# Fitting a minibinder to a dinitrogenase cofactor biosynthesis domain

The site on this target mixes chemistries: a loop with aromatic and aliphatic side chains, acidic residues close by, and strands carrying both nonpolar and polar groups. A binder has to cover the greasy parts while leaving charges and backbone polar groups with partners or with water.

The target is a bacterial dinitrogenase iron-molybdenum cofactor biosynthesis domain-containing protein, and the binder is a helical miniprotein of 86 residues. All structures and binding changes described here come from a computational model, not from experiment.

Target sequence: MQIEHTKRPNVAVASFSGIEVDLHIGHARQLLIYGPGENGVVSMLGARSTPEPGGGEARWKALAEVLTDCFALLTSGAGPKPIKVLEDQDIDVFITEGNIKGAVDIVFGGGK

Starting binder: SIKEEVRNLLRVARIIFGEAVKDAKSEEDRELAKRALEKWMKFLKENVKDDEEAWKILYEIVKQNEEFRKRFEEFAKKHGIKIPLQ

Structure prediction before any mutation:
Amino acid sequence: MQIEHTKRPNVAVASFSGIEVDLHIGHARQLLIYGPGENGVVSMLGARSTPEPGGGEARWKALAEVLTDCFALLTSGAGPKPIKVLEDQDIDVFITEGNIKGAVDIVFGGGK
Amino acid sequence: SIKEEVRNLLRVARIIFGEAVKDAKSEEDRELAKRALEKWMKFLKENVKDDEEAWKILYEIVKQNEEFRKRFEEFAKKHGIKIPLQ
Repeated sequence: MQIEHTKRPNVAVASFSGIEVDLHIGHARQLLIYGPGENGVVSMLGARSTPEPGGGEARWKALAEVLTDCFALLTSGAGPKPIKVLEDQDIDVFITEGNIKGAVDIVFGGGK
Repeated sequence: SIKEEVRNLLRVARIIFGEAVKDAKSEEDRELAKRALEKWMKFLKENVKDDEEAWKILYEIVKQNEEFRKRFEEFAKKHGIKIPLQ
């Protein structure tokens, strides 16, 4: 029997500065995506647009669909509704304000 | 190198940070942009102070808004950082 391995290799980061986790998910128009890339070294892969504000729960479900390749979201803040929607889709929400590289290294380091 | 990594981070930050600097229409967005600028100036000073290209990239992001340009120029003068003045 072969088990198909569904993988969420990446992390989304809410950042206004690009150097720290410093943006509430409700204000994030884009998210920075970090992941192992071609060489397996975790690096910034790009930025990804988020759904337009003002959709209530539908907005957060659309966000979860944008982040199907991510196992976590790092943000400086999030309300309970986006947290529940994302975690229901296997995207862990981490509330932090630290340096992005450090926070991302910790989140990926927990896997090995 | 650390310098090239910092420059690449700045180029990505230009997409997010630069839009807020240019088009901050709420007081909250303006305050976030000011805090982002302070974080970048401190980060460059502490890590790549002698990298003129990094400072130029940051300046190009902020010079389009008079308030942010003046704040950057005051920081640069205070800390002896050479940047183009335009």

In the starting model, binder helix 1 lays V12 against target L32 and M44, and I16 against target F16, Q30 and L32. Helix 2 runs along the target loop from F16 to D22. Every mutation is in the binder, and each trial is compared with the parent sequence, meaning the best design up to that point.

## Trial 1: E28D, L32A, A36G

Does this variant retain, exceed or fall short of the parent's predicted binding?

Prediction: It falls far short.

In helix 2, E28 hydrogen bonds to target H27, L32 rests on target F16, and A36 meets target F16 and S17. All the replacements are smaller, and glycine also tends to loosen a helix. The variant has no reliable placement on the target, and the mutations cannot be judged separately.

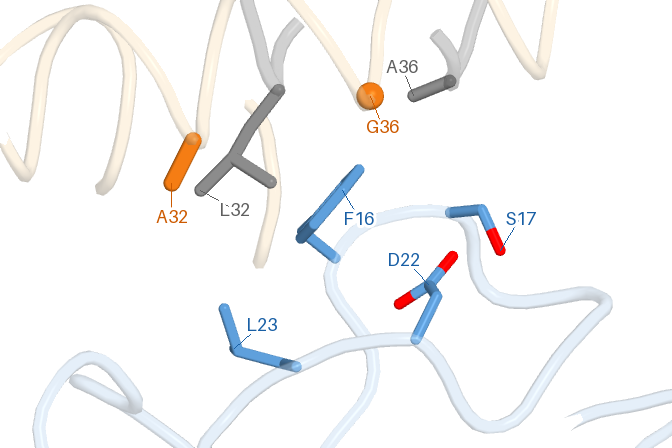
L32A and A36G near target F16, S17, D22 and L23, with old side chains in gray, new ones in orange and target residues in blue. Dashes in these pictures mark polar contacts in a single prediction; the description keeps to bonds found in a majority of the models.

## Trial 2: K39W

What does K39W do to the modelled strength of the complex?

Prediction: It weakens it greatly.

K39 in helix 2 forms salt bridges with target E20 and D22. Tryptophan puts a bulky neutral ring beside these acids, and no dependable complex emerges. Lost charge pairing is a likely cause, though crowding may contribute.

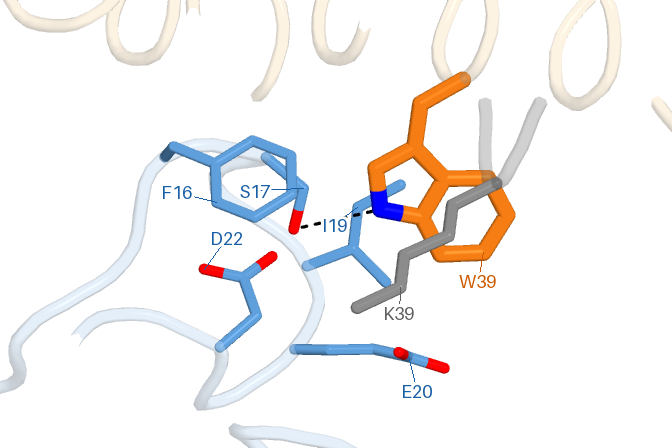
K39W with target F16, S17, I19, E20 and D22.

## Trial 3: A33I

Is the A33I variant expected to bind more tightly than the parent sequence?

Prediction: No, much less tightly.

A33 in helix 2 has no stable contact with the target, yet isoleucine leaves the docking uncertain. The contacts do not explain this result.

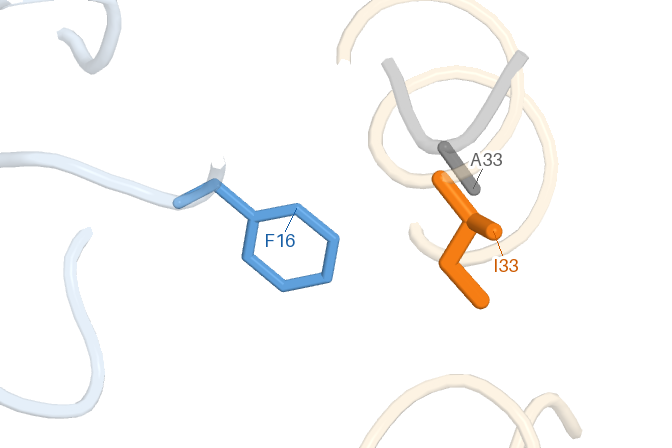
A33I with target F16.

## Trial 4: I15H, L32W, A36W

Determine whether this variant keeps, surpasses or falls below the parent's computed binding.

Prediction: It falls far below.

I15 in helix 1 only grazes target Q30, while binder L32 and A36 both lie against target F16. Tryptophans a helical turn apart may overcrowd that ring, but the histidine is also new, and the model offers no trustworthy arrangement to inspect.

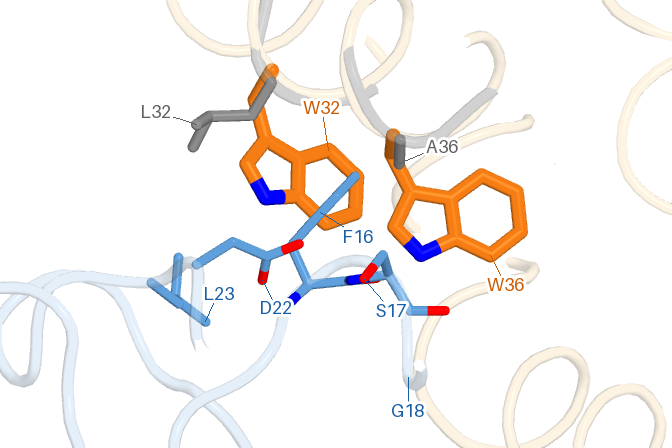
A36W and L32W, overlaid on the parent's pose, with target F16, S17, G18, D22 and L23.

## Trial 5: F17L, K39Q, F43W

How do these mutations affect the predicted strength of the complex?

Prediction: They weaken it sharply.

F17 in helix 1 brushes target F16, and F43 in helix 2 covers target I19. Both change size, while glutamine removes the charge that K39 offers target E20 and D22. The binding geometry becomes uncertain. Charge loss is shared with K39W, but is not isolated here.

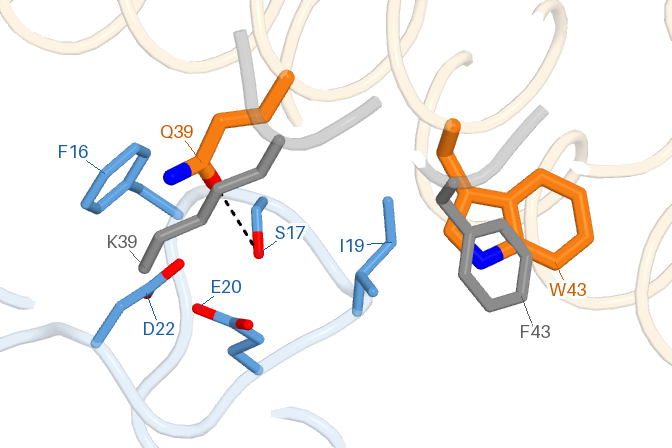
K39Q and F43W with target F16, S17, I19, E20 and D22.

## Trial 6: I16S, A36Q

Does the model have this variant binding more tightly than the parent sequence?

Prediction: No, far less tightly.

Serine gives up most of the bulk that I16 sets against target F16, Q30 and L32. Glutamine adds length where A36 meets target F16 and S17. The model cannot settle the binder in place, and either mutation could be responsible.

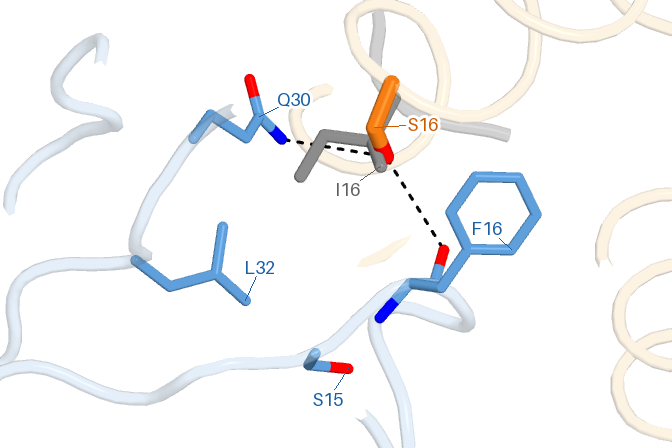
I16S with target S15, F16, Q30 and L32.

## Trial 7: F17D, E19K, A36M

Does this variant match, exceed or trail the parent's expected binding?

Prediction: It trails by a wide margin.

Aspartate puts a charge where F17 skims target F16, and methionine enlarges position 36 beside the same ring. E19K reverses a helix 1 charge that has no regular target partner. With no credible docking, an unfavorable setting for the aspartate is only one possible explanation.

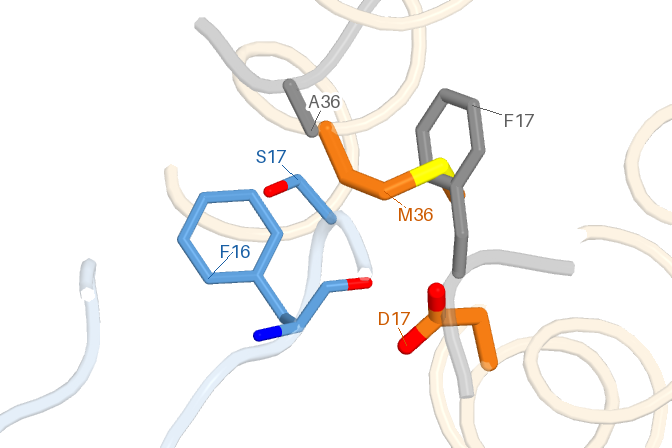
A36M and F17D with target F16 and S17.

## Trial 8: I15V, F17W, W40Y

What do these mutations do to the computed strength of the complex?

Prediction: They weaken it.

I15 and F17 make only glancing contacts. W40 in helix 2 hydrogen bonds to the backbone of target S17 and leans on target I19. Tyrosine's donor group sits differently from tryptophan's and might miss that bond, but the variant's placement is too uncertain to tell.

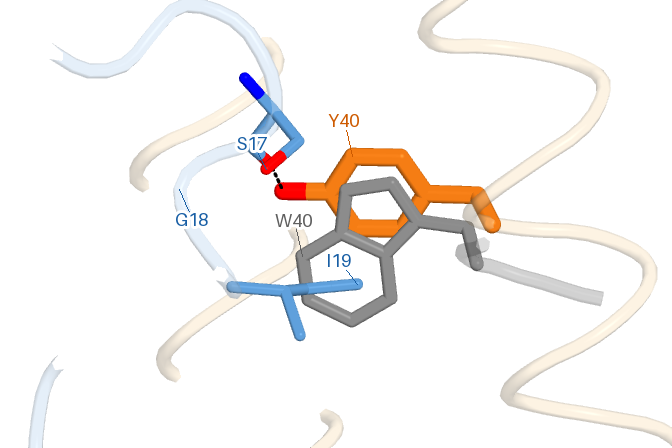
W40Y with target S17, G18 and I19.

## Trial 9: I16N

Is the I16N variant predicted to hold the target more tightly than the parent sequence does?

Prediction: Yes, much more tightly.

Isoleucine offers only nonpolar contact to target F16, Q30 and L32. Asparagine still touches target F16 and adds hydrogen bonds to the backbone of target S15 and F16. Its amide probably satisfies polar groups that isoleucine merely covers.

Elsewhere, binder N8 gains contact with target M44, L9 with target I19, and V12 with target G18, while W40 leaves target I19. I16N is carried forward into the parent sequence.

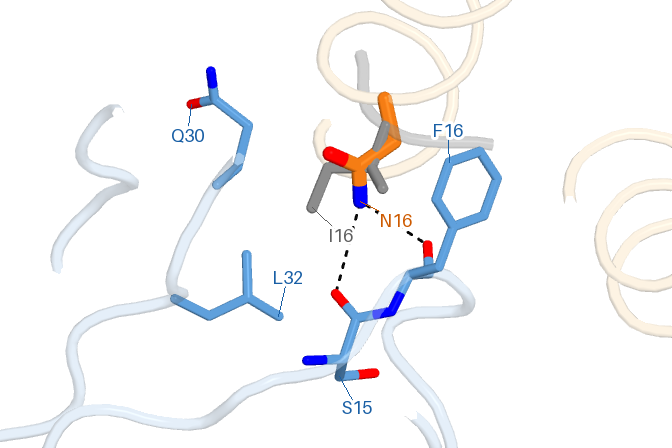
I16N with target S15, F16, Q30 and L32.

## Trial 10: N8T

Determine whether the N8T variant retains, exceeds or falls short of the parent's modelled binding.

Prediction: It falls far short.

N8 in helix 1 lies against target M44. Threonine branches close to the backbone, which could alter that fit in this parent. The model finds no convincing complex, so the cause remains open.

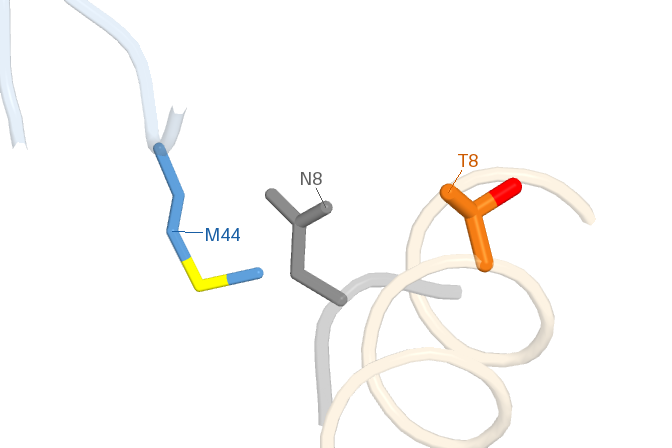
N8T, overlaid on the parent's pose, with target M44.

## Trial 11: E5R, V12I, L32M

How does the predicted strength of the complex respond to these mutations?

Prediction: It drops steeply.

E5 in helix 1 just reaches target K101, so arginine brings like charges together. V12 fits among target G18, L32 and M44, where isoleucine needs more room. Methionine replaces the leucine touching target F16 and L23. Repulsion or crowding could explain why no clear binding mode remains.

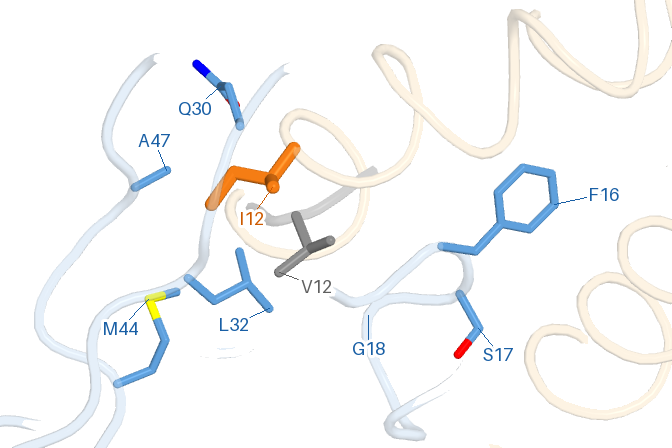
V12I with target F16, S17, G18, Q30, L32, M44 and A47.

## Trial 12: L9I, P84R

Should this variant, by the model, bind more tightly than the parent sequence?

Prediction: Yes, more tightly.

Isoleucine at helix 1 position 9 keeps leucine's nonpolar contact with target I19. Position 84, in a binder loop, makes no lasting target contact as proline or arginine. The contacts neither explain the gain nor show which mutation supplies it. Both join I16N in the parent sequence.

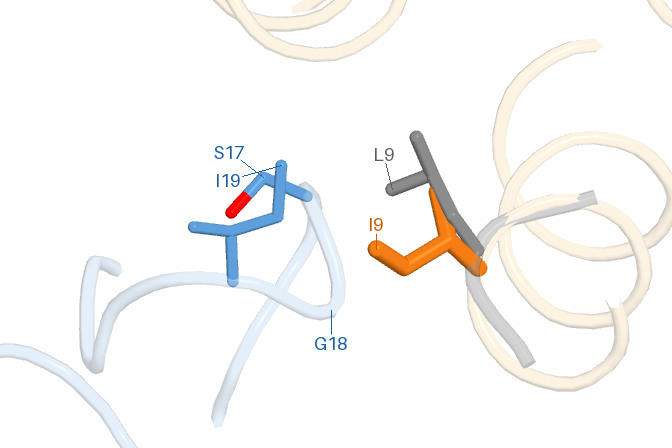
L9I with target S17, G18 and I19.

## Trial 13: I15A, A20V, A36Q

Does this variant keep, surpass or fall below the parent's computed binding?

Prediction: It falls far below.

In this parent, I15 rests on target Q30, A20 in helix 1 on target F16, and A36 on target F16 and S17. The variant strips bulk from the first contact and adds it around the aromatic ring. Its position on the target is unresolved, and no single mutation can be blamed.

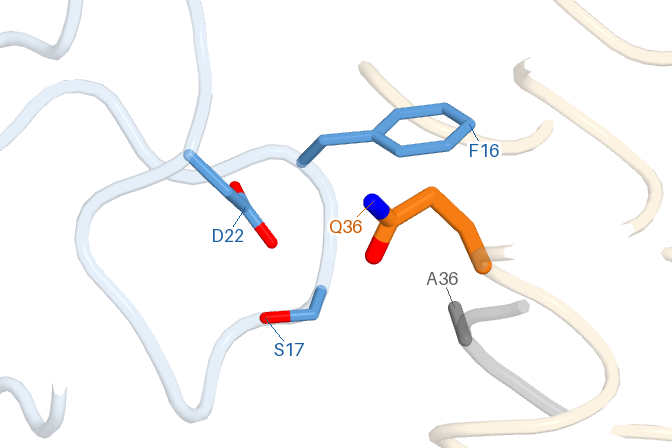
A36Q with target F16, S17 and D22.

## Trial 14: A36Q

What does A36Q alone do to the modelled strength of the complex?

Prediction: It weakens it greatly.

Glutamine keeps alanine's contact with target F16 but loses target S17. Salt bridges from binder E5 to target K101 and from binder D29 to target R29 disappear, as does the contact of binder L32 with target L23. Such scattered losses suggest that, in this parent, the longer side chain disturbs how the binder sits.

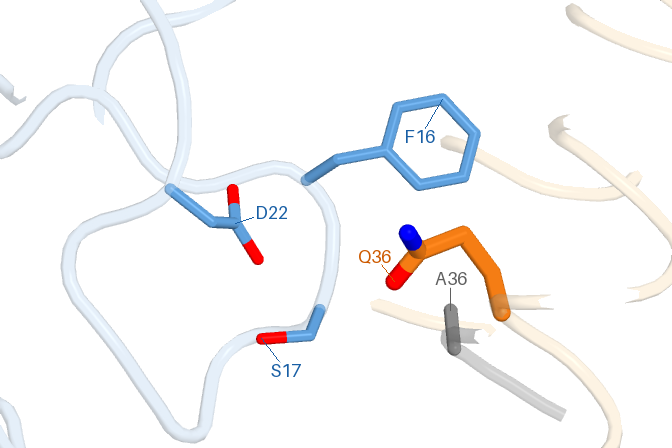
A36Q with target F16, S17 and D22.

## Trial 15: A33I, A36Q

Is this variant expected to bind more tightly than the parent sequence?

Prediction: No, less tightly.

A33 touches target F16 in this parent, but isoleucine does not maintain the contact. Glutamine again reaches F16 without S17 on the target, and the same salt bridges and target L23 contact vanish. The setback is milder than with A36Q alone, for reasons the contacts do not reveal.

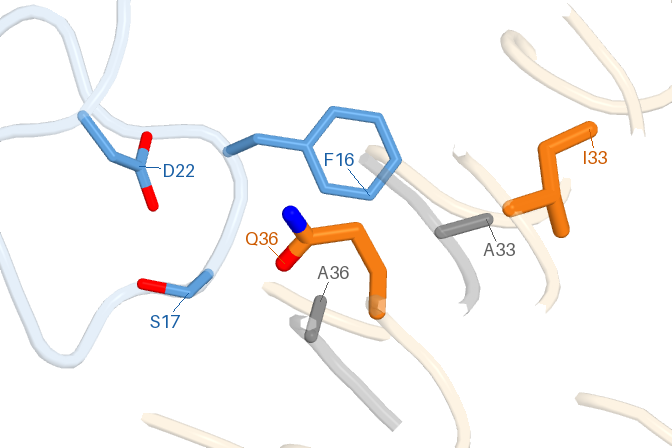
A36Q and A33I with target F16, S17 and D22.

## Trial 16: E5A, L32G, F43K

Determine whether this variant matches, exceeds or trails the parent's predicted binding.

Prediction: It trails badly.

Alanine cannot form the salt bridge of E5 with target K101. Glycine removes the side chain touching target L23, and lysine puts a charge where F43 covers target I19. Any of these could contribute, and no well-defined complex results.

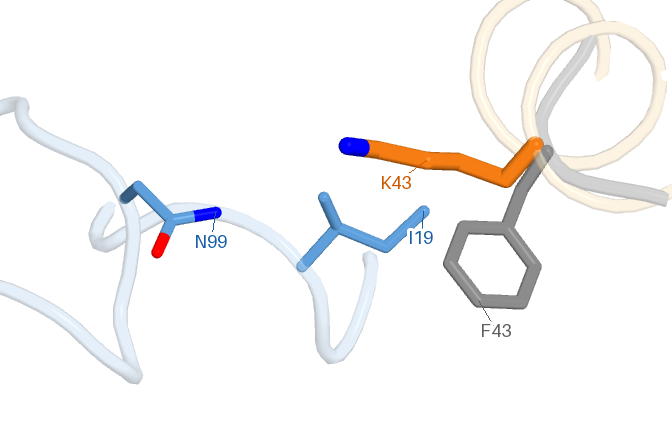
F43K, overlaid on the parent's pose, with target I19 and N99.

## Trial 17: D23Q, W40Q, A54I

What do these mutations do to the expected strength of the complex?

Prediction: They weaken it severely.

D23Q in helix 1 gives up a salt bridge with target R29. W40Q keeps the hydrogen bond to the target S17 backbone but loses contact with target F16. Position 54, in helix 3, stays clear of the target.

Binder K39 gains contact with target S17, but E5 loses target K101, N16 loses its bond to target S15, and A20 leaves target F16. The tryptophan ring may matter beyond its hydrogen bond, although this trial does not isolate it.

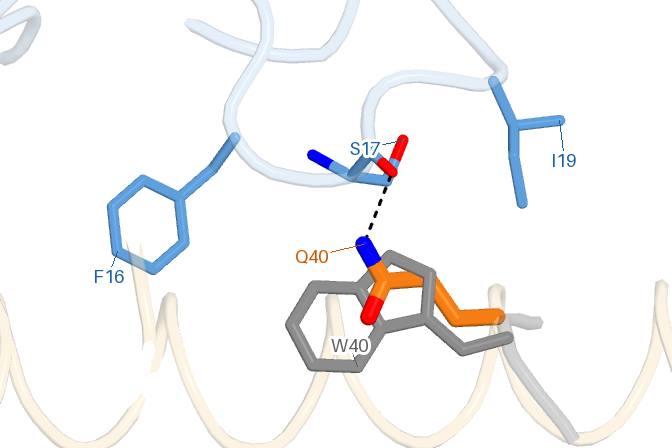
W40Q with target F16, S17 and I19.

## Trial 18: N8T, A20V, A36Q

Does the model have this variant binding more tightly than the parent sequence?

Prediction: Yes, more tightly.

The binder shifts on the target. T8 keeps the contact with target M44, V20 leaves target F16, and Q36 reaches both F16 and S17 on the target. Binder E5 and I9 gain target M44, and I9 exchanges target I19 for G18. Binder R11 loses target M44, and V12 loses target G18.

N8T and A36Q each fare much worse alone, N8T in an earlier parent. The shifted pose may accommodate them, but no single mutation earns the credit. All three are carried forward.

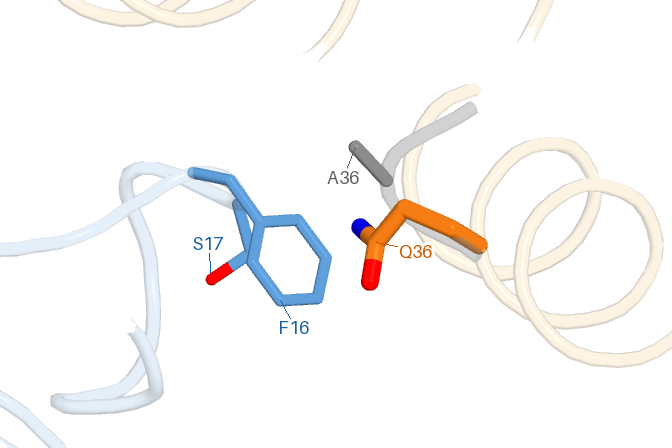
A36Q with target F16 and S17.

## The resulting design

The best design overall comes from trial 18 and carries N8T, L9I, I16N, A20V, A36Q and P84R. Its interface is modelled with confidence, and its predicted binding is far better than that of the start.

Final binder: SIKEEVRTILRVARINFGEVVKDAKSEEDRELAKRQLEKWMKFLKENVKDDEEAWKILYEIVKQNEEFRKRFEEFAKKHGIKIRLQ

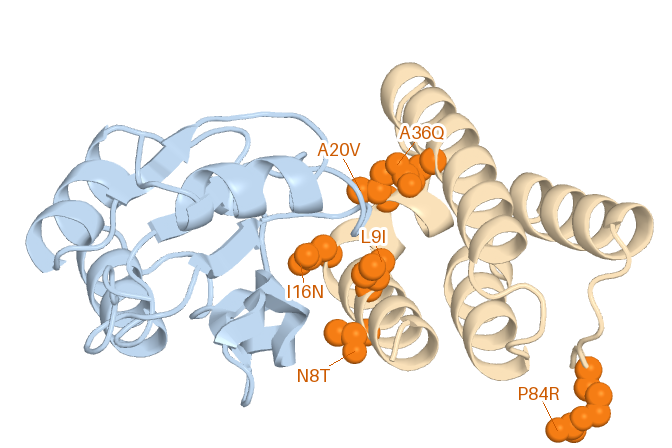
The whole final complex, with the target in pale blue, the binder in pale orange and side chains that differ from the start as orange spheres.

## What this target wants from a binder

The predictions most clearly favor asparagine at binder position 16, whose amide ends up hydrogen bonding to the backbone of target S15, R29 and Q30. Around it they favor largely nonpolar cover: binder F17 and L32 on target F16, T8 and I9 on target M44, V12 on target L32, I15 on target R29 and Q30, and F43 on target I19. Tryptophan at binder position 40 supplies both a broad ring and a hydrogen bond to the target S17 backbone, and an acid at position 5 pairs with target K101. Many of these positions change only in combinations, so their individual importance is less certain.

The predictions discourage isoleucine at binder position 33 and tryptophan in place of K39, although the lysine's salt bridges are not among the final contacts. Combinations that strip away nonpolar cover or put a charge beside target F16 or I19 also fare poorly. Threonine at binder position 8 and glutamine at 36 are favored only together with V20 and the shifted pose, so they should not be transferred singly.